Side-chain swaps in a minibinder against translation initiation factor 2 subunit beta

Target, translation initiation factor 2 subunit beta: MDLKNYDDLLDEAYNKIPENVKQSSRFEIPNVKLRYEGKNTYITNFNKIIDTLNRSRKHFIGIFLKNVGTMGEIRGNQLFLKSRFKHTVLDRLIKEYAKEYILCNVCNKPDTRITKEGRKQVLKCTACGARTEIKEK

Starting minibinder: SPPKLEDFSERQQRNIRRAAREIAAVLRDPSKSEKERLDSIVNILLKYPFKNLEMVVRMLKIMVKELLNQ

The two are predicted to dock like this:
């Protein structure tokens, strides 16, 4: 089998998918759903939030927990935080993560990925082609 | 630069791996016509709740090529 024909077949399959299906993945981050247990917080819909962000758990957790300022870890389908937090605080921090690491600074679409170019990280937008440096704080 | 599987969520990574194996199996089946292969691949792409399908297809091209070269 010719590998070029395989690439063409995958492109043809993608082109046959209705445009509304390609666009049905609208980027709307669910609000957190919380359960408190003693002095601790669980984000019970963590998997839905991660699926929407379309980033690795490792990348999100590394940044999110630093911004929250507490210990945390994934427990099953939930995110454990070692402190009590209001949902408004957690919702805001998740939106700040998306603004910095997901949304294109030019077209504001979430069709992006993070790449390394030398020593710096770049947010590459596949919708508009913009490339913007992600600066660490 | 090409997409990397690690750029996707873990749920999407599992679905991409499963889709890649299914697509490779469709392509290896000598009894399928080109139309049957196309229809099967379309169904596989629709089967999973993929986000950013354009990027997923780019990732699948890489992974299916790797599977077919084994």

All structures and binding effects described here were computed, and none was measured.

(1) The first mutant changed binder leucine 27 to tryptophan and leucine 38 to asparagine. Leu27 had contacted target Met1 and Tyr6, and Leu38 had rested against target Leu9, Glu12, Ala13 and Lys16. Relative to the parent sequence, this reduced predicted binding, and the complex could not be modelled reliably. Added bulk at 27 or lost hydrophobic packing at 38 could have been responsible.

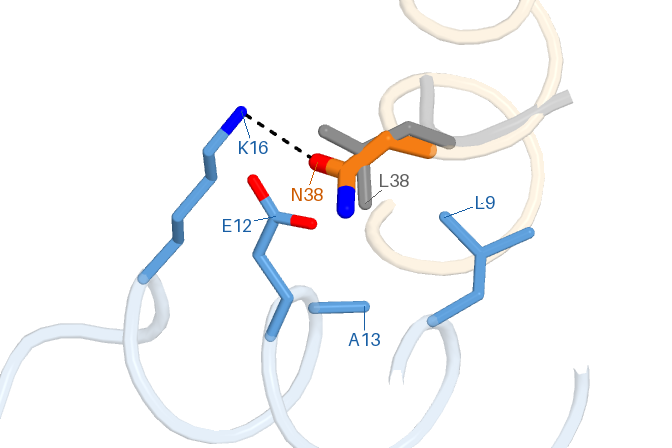
Leucine 38 to asparagine near target Leu9, Glu12, Ala13 and Lys16, with the old side chain gray, the new one orange and target residues blue. These views use one predicted model apiece and draw its polar contacts as dashes; the description keeps to bonds found in a majority of the models.

(2) Binder isoleucine 41 was swapped to aspartate, valine 42 to alanine and leucine 53 to proline. Between them, the old residues had covered target Leu9, Ala13, Tyr14, Lys16 and Ile17. Impaired binding was predicted, with no dependable placement on the target. A charge on a hydrophobic face, a shortened side chain and a proline in helix 3 were all plausible causes.

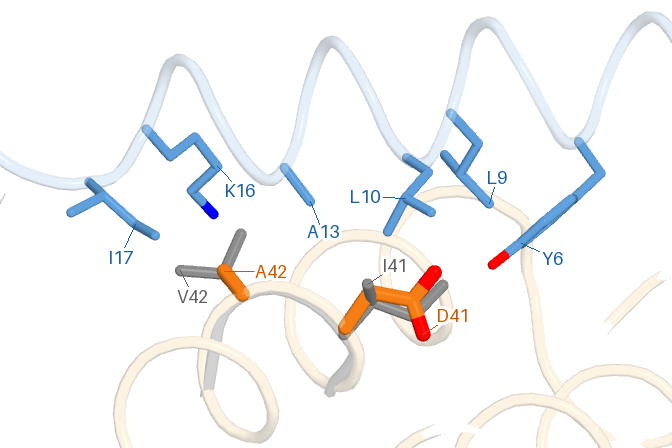
Isoleucine 41 to aspartate and valine 42 to alanine, near target Leu9, Ala13, Lys16 and Ile17.

(3) This mutant combined binder arginine 11 to alanine, glutamate 54 to lysine and arginine 58 to glutamate. Arg11 had formed a salt bridge with target Asp51, Glu54 had touched target Tyr14, and Arg58 had lain near the like charges of target Arg113 and Lys124. Modelled in complex, it appeared the stronger binder and became the parent sequence. Ala11 only grazed Asp51, while Lys54 contacted target Tyr14 and Thr126. Glu58 removed the positive charge pairing but approached target Asp11, also a like charge. A better overall charge balance may have helped.

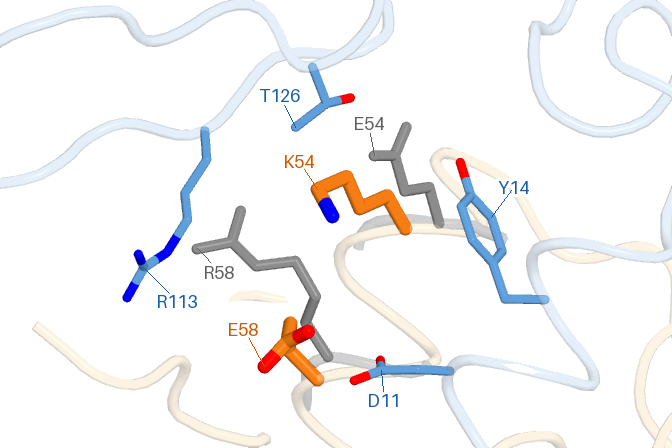
Glutamate 54 to lysine and arginine 58 to glutamate, with target Asp11, Tyr14, Arg113 and Thr126.

(4) Binder lysine 54 became histidine, lysine 61 valine and leucine 68 tyrosine. Lys54 had touched target Tyr14 and Thr126, and Leu68 target Tyr6. Lys61, in helix 3, had lain against target Asp7 and Leu10 and paired with Asp11. Predicted binding was weakened. His54 kept its neighbours, Tyr68 found no lasting partner, and Val61 contacted target Tyr6 and Leu10 without the salt bridge, a likely cost on this acidic helix.

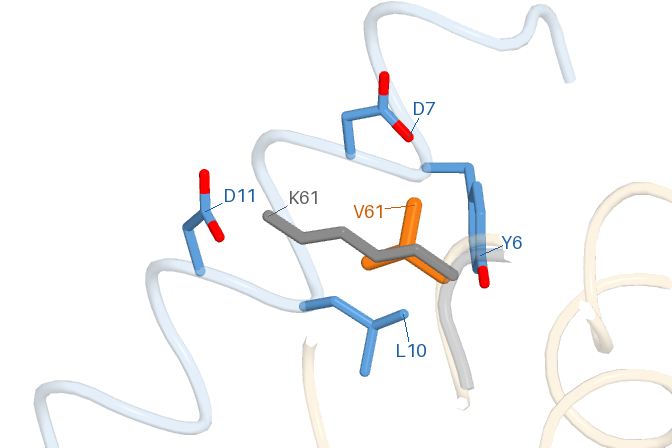
Lysine 61 to valine, with target Tyr6, Asp7, Leu10 and Asp11.

(5) The swaps were binder proline 3 to lysine, arginine 37 to serine and lysine 54 to arginine. Pro3 had brushed target Arg113, Arg37 had brushed target Met1 and Leu9, and Lys54 had contacted target Tyr14 and Thr126. The mutant was computed to be the weaker binder. Arg54 gained a salt bridge to target Asp11, but the binder shifted and its Ser1 and Ser9 lost hydrogen bonds to target Arg113 and Asn54, respectively, which perhaps outweighed the gain.

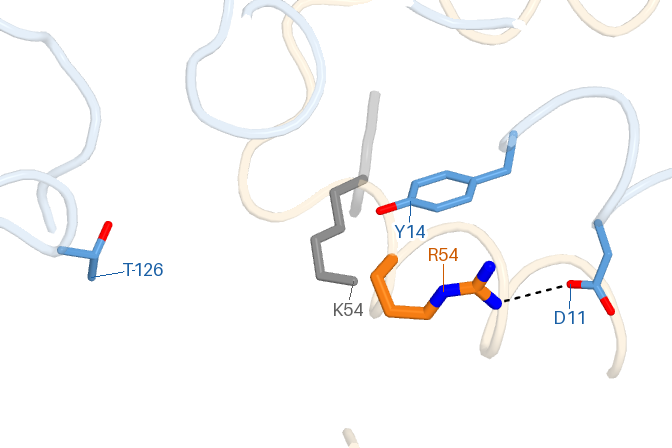
Lysine 54 to arginine, with target Asp11, Tyr14 and Thr126.

(6) Binder proline 2 was changed to arginine, glutamine 12 to leucine and arginine 37 to tyrosine. The Pro2 backbone had hydrogen-bonded to target Arg113, while Gln12 had grazed target Asn54 and Arg37 target Met1 and Leu9. Together the swaps lowered predicted binding. Tyr37 settled against Met1 and Leu9, but Arg2 held no stable contact, possibly repelled by Arg113, and binder Ser9 lost Asn54.

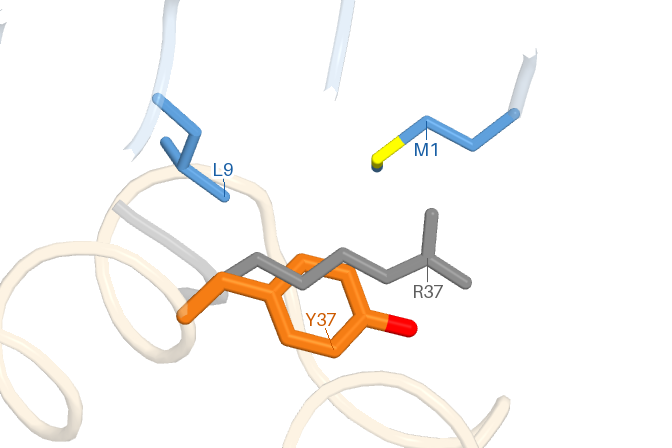
Arginine 37 to tyrosine, with target Met1 and Leu9.

(7) This mutant took binder valine 42 to phenylalanine, leucine 53 to aspartate and lysine 61 to tyrosine. The old residues had contacted target Ala13 and Lys16, Tyr14, and Asp7, Leu10 and Asp11, respectively. A large impairment was predicted, and no trustworthy complex emerged. Crowding at 42, a buried charge at 53 and the missing positive charge at 61 could each have contributed.

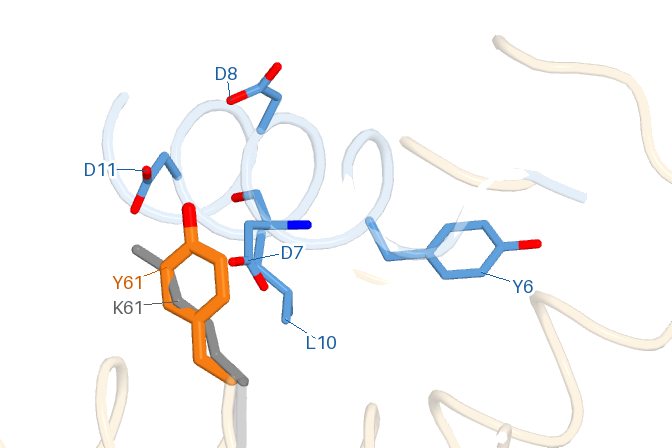
Lysine 61 to tyrosine, superimposed on the parent's pose, near target Asp7, Leu10 and Asp11.

(8) Binder methionine 55, which lay in helix 3 against target Arg113 and Thr126, was swapped to leucine. The modelled mutant seemed a much stronger binder and became the parent sequence. Leu55 retained Arg113, and binder Ala11 now met target Asp51. These small contact changes hardly explained the gain, although the less flexible leucine may have fitted the target strand better.

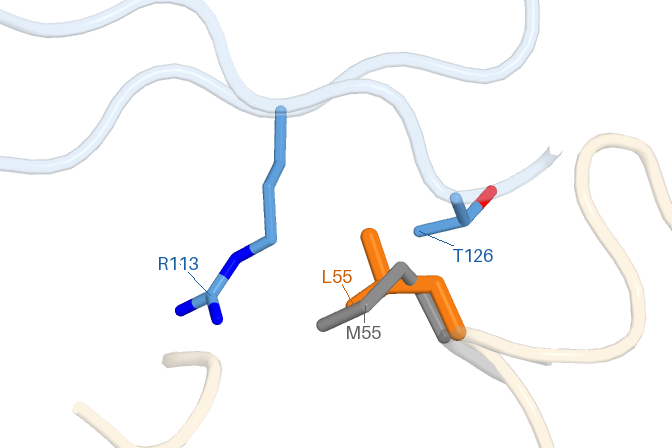
Methionine 55 to leucine, with target Arg113 and Thr126.

(9) Binder lysine 54, resting on target Tyr14, was returned to glutamate. Predicted binding was greatly weakened. Glu54 still touched Tyr14, so charge was the likelier cause, with target Asp11 and binder Glu58 both nearby. This suggested that the lysine had contributed to the gain in mutant 3.

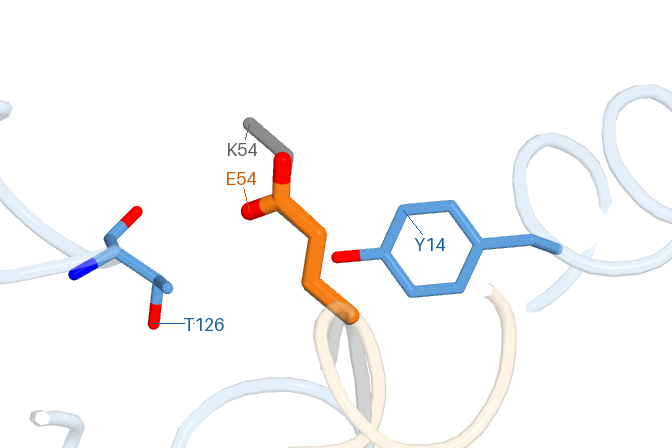
Lysine 54 to glutamate, with target Tyr14 and Thr126.

(10) Binder lysine 65 was replaced with glycine. The lysine had contacted target Leu3 and formed a salt bridge with target Asp7. This mutant was expected to bind more weakly than the parent sequence. Gly65 offered only a backbone hydrogen bond to target Tyr6, and the loss probably reflected the missing side chain and a less stable helix.

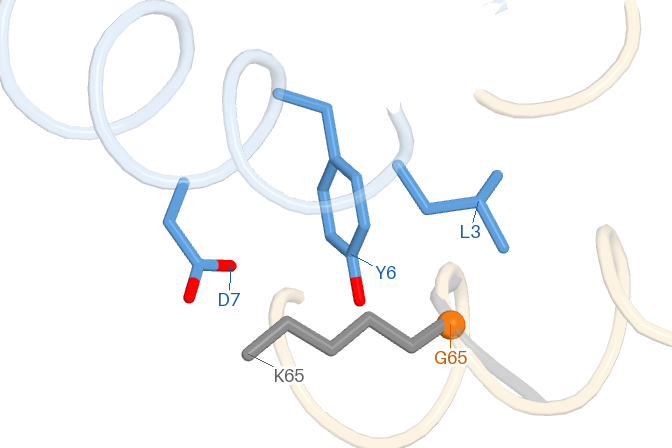
Lysine 65 to glycine, with target Leu3, Tyr6 and Asp7.

(11) Binder asparagine 69, which had only skimmed target Leu3 from the end of helix 3, became leucine. The swap did essentially nothing to predicted binding and was not kept. Leu69 did pack against Leu3, but so peripheral a contact apparently added little.

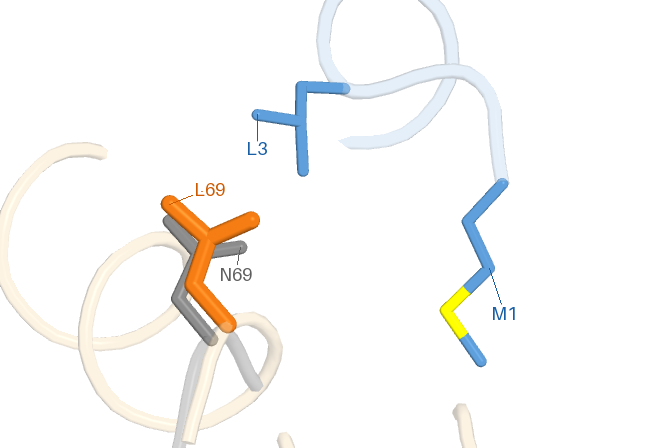
Asparagine 69 to leucine, with target Met1 and Leu3.

(12) Binder leucine 38, seated in helix 2 against target Leu9, Glu12, Ala13 and Lys16, was changed to tyrosine. A severe impairment followed in the prediction. Tyr38 hydrogen-bonded to Glu12 and kept Leu9 but lost Ala13 and Lys16, suggesting that the ring fitted this site less closely than leucine.

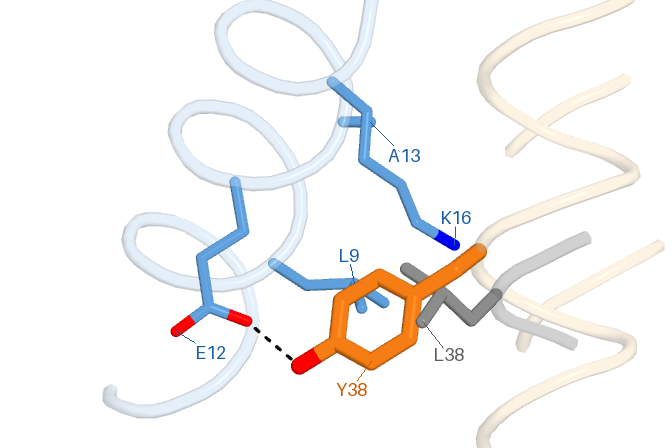
Leucine 38 to tyrosine, with target Leu9, Glu12, Ala13 and Lys16.

(13) Binder proline 49 was swapped to lysine and lysine 61 to arginine. Pro49, in a loop, had no persistent target contact, whereas Lys61 had touched target Asp7 and Leu10 and paired with Asp11. In the model this was the stronger binder, and it became the parent sequence. Lys49 likewise had no lasting partner. Arg61 bridged to both aspartates and hydrogen-bonded to the backbone of target Asp7, while the binder's own Asp7 paired with target Arg113. Arginine's broad charged group plausibly helped, though neither swap was tested alone.

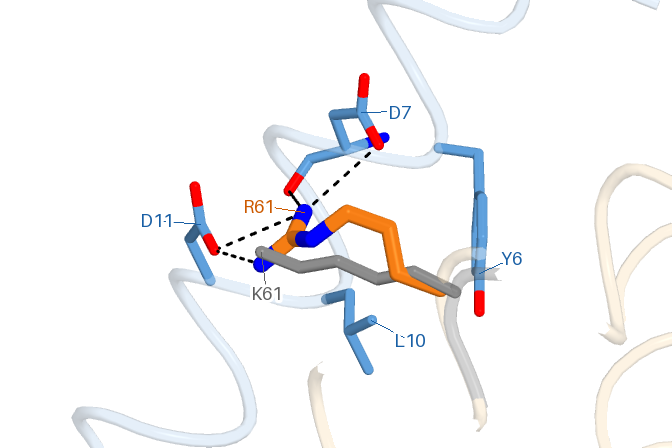
Lysine 61 to arginine, with target Tyr6, Asp7, Leu10 and Asp11.

(14) Binder valine 42 became leucine and arginine 61 isoleucine. Val42 had contacted target Ala13 and Lys16, and Arg61 had bridged target Asp7 and Asp11. Computed binding was much weakened. Leu42 traded Lys16 for target Ile17, and Ile61 touched target Asp7 and Leu10 but made no salt bridges, probably the greater cost.

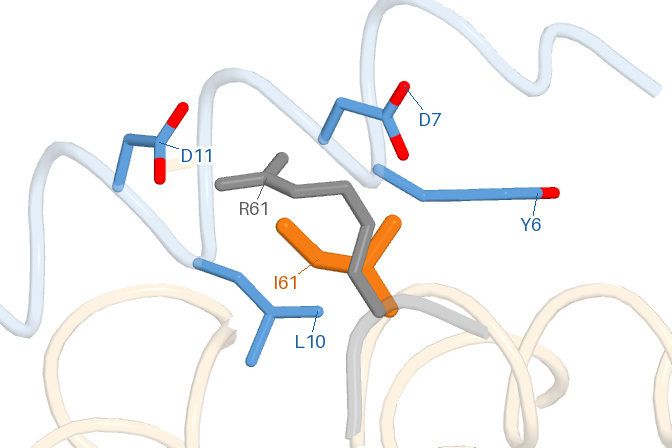
Arginine 61 to isoleucine, with target Tyr6, Asp7, Leu10 and Asp11.

(15) Binder phenylalanine 50, a loop residue with no sustained target contact, was changed to proline. The mutant was predicted to be by far the weaker binder. Pro50 also stayed clear of the target, so direct contacts offered no explanation. Binder Asp7 lost its salt bridge to target Arg113, hinting that Phe50 had supported the binder's fold.

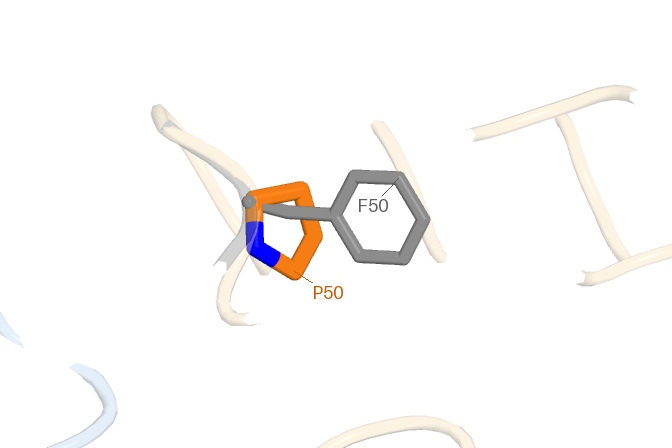
Phenylalanine 50 to proline, with no target residue near enough to be drawn.

(16) The swaps were binder lysine 4 to aspartate, aspartate 7 to proline and valine 57 to leucine. Lys4 had grazed target Arg113, Asp7 had paired with it, and Val57 had contacted target Leu10 and Tyr14. Predicted binding fell sharply. Leu57 kept its partners and Pro7 made backbone hydrogen bonds with target Arg55 and Ser56, but binder residues 1, 2, 4 and 7 all lost Arg113. Release of this anchor was a likely cause.

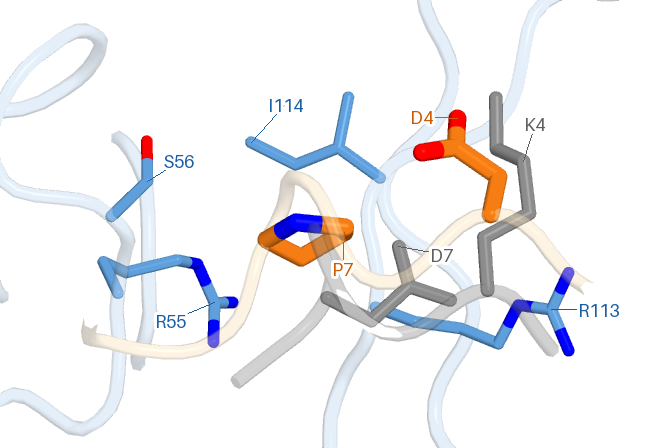
Aspartate 7 to proline and lysine 4 to aspartate, with target Arg55, Ser56, Arg113 and Ile114.

The best design was mutant 13, which also carried the swaps of mutants 3 and 8. Its interface was modelled with confidence, and its predicted binding far exceeded that of the starting design.

Final minibinder: SPPKLEDFSEAQQRNIRRAAREIAAVLRDPSKSEKERLDSIVNILLKYKFKNLKLVVEMLRIMVKELLNQ

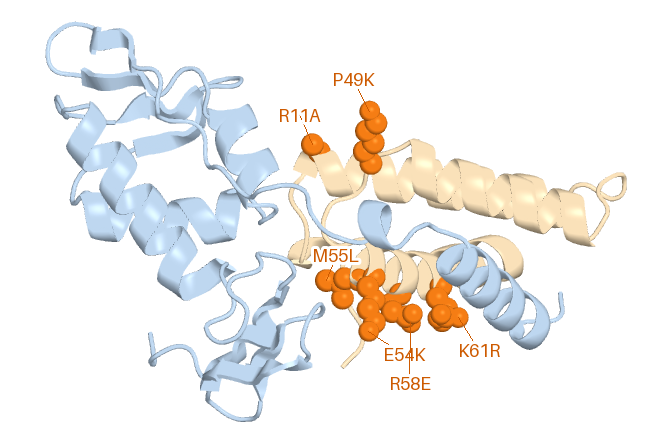
The final complex, with the target pale blue, the binder pale orange and side chains that differ from the start as orange spheres.

The predictions favored aliphatic side chains over the target's Leu9, Leu10, Ala13, Tyr14 and Ile17, supplied by binder Leu38, Ile41, Val42, Leu45, Leu46, Leu53 and Val57. Along the target's acidic Asp7 and Asp11 they favored positive charge, with lysine at binder positions 54 and 65 and arginine at 61. Target Arg113 was best met by leucine at binder position 55 and an N-terminal loop retaining Pro2 and Asp7, while binder Ser9 held target Asn54.

Single swaps argued against tyrosine at binder position 38, proline at 50, glutamate at 54 and glycine at 65. Combined swaps argued, less directly, against uncharged residues at 61 and aspartate on the hydrophobic face. Added contacts at the rim did not by themselves improve predicted binding.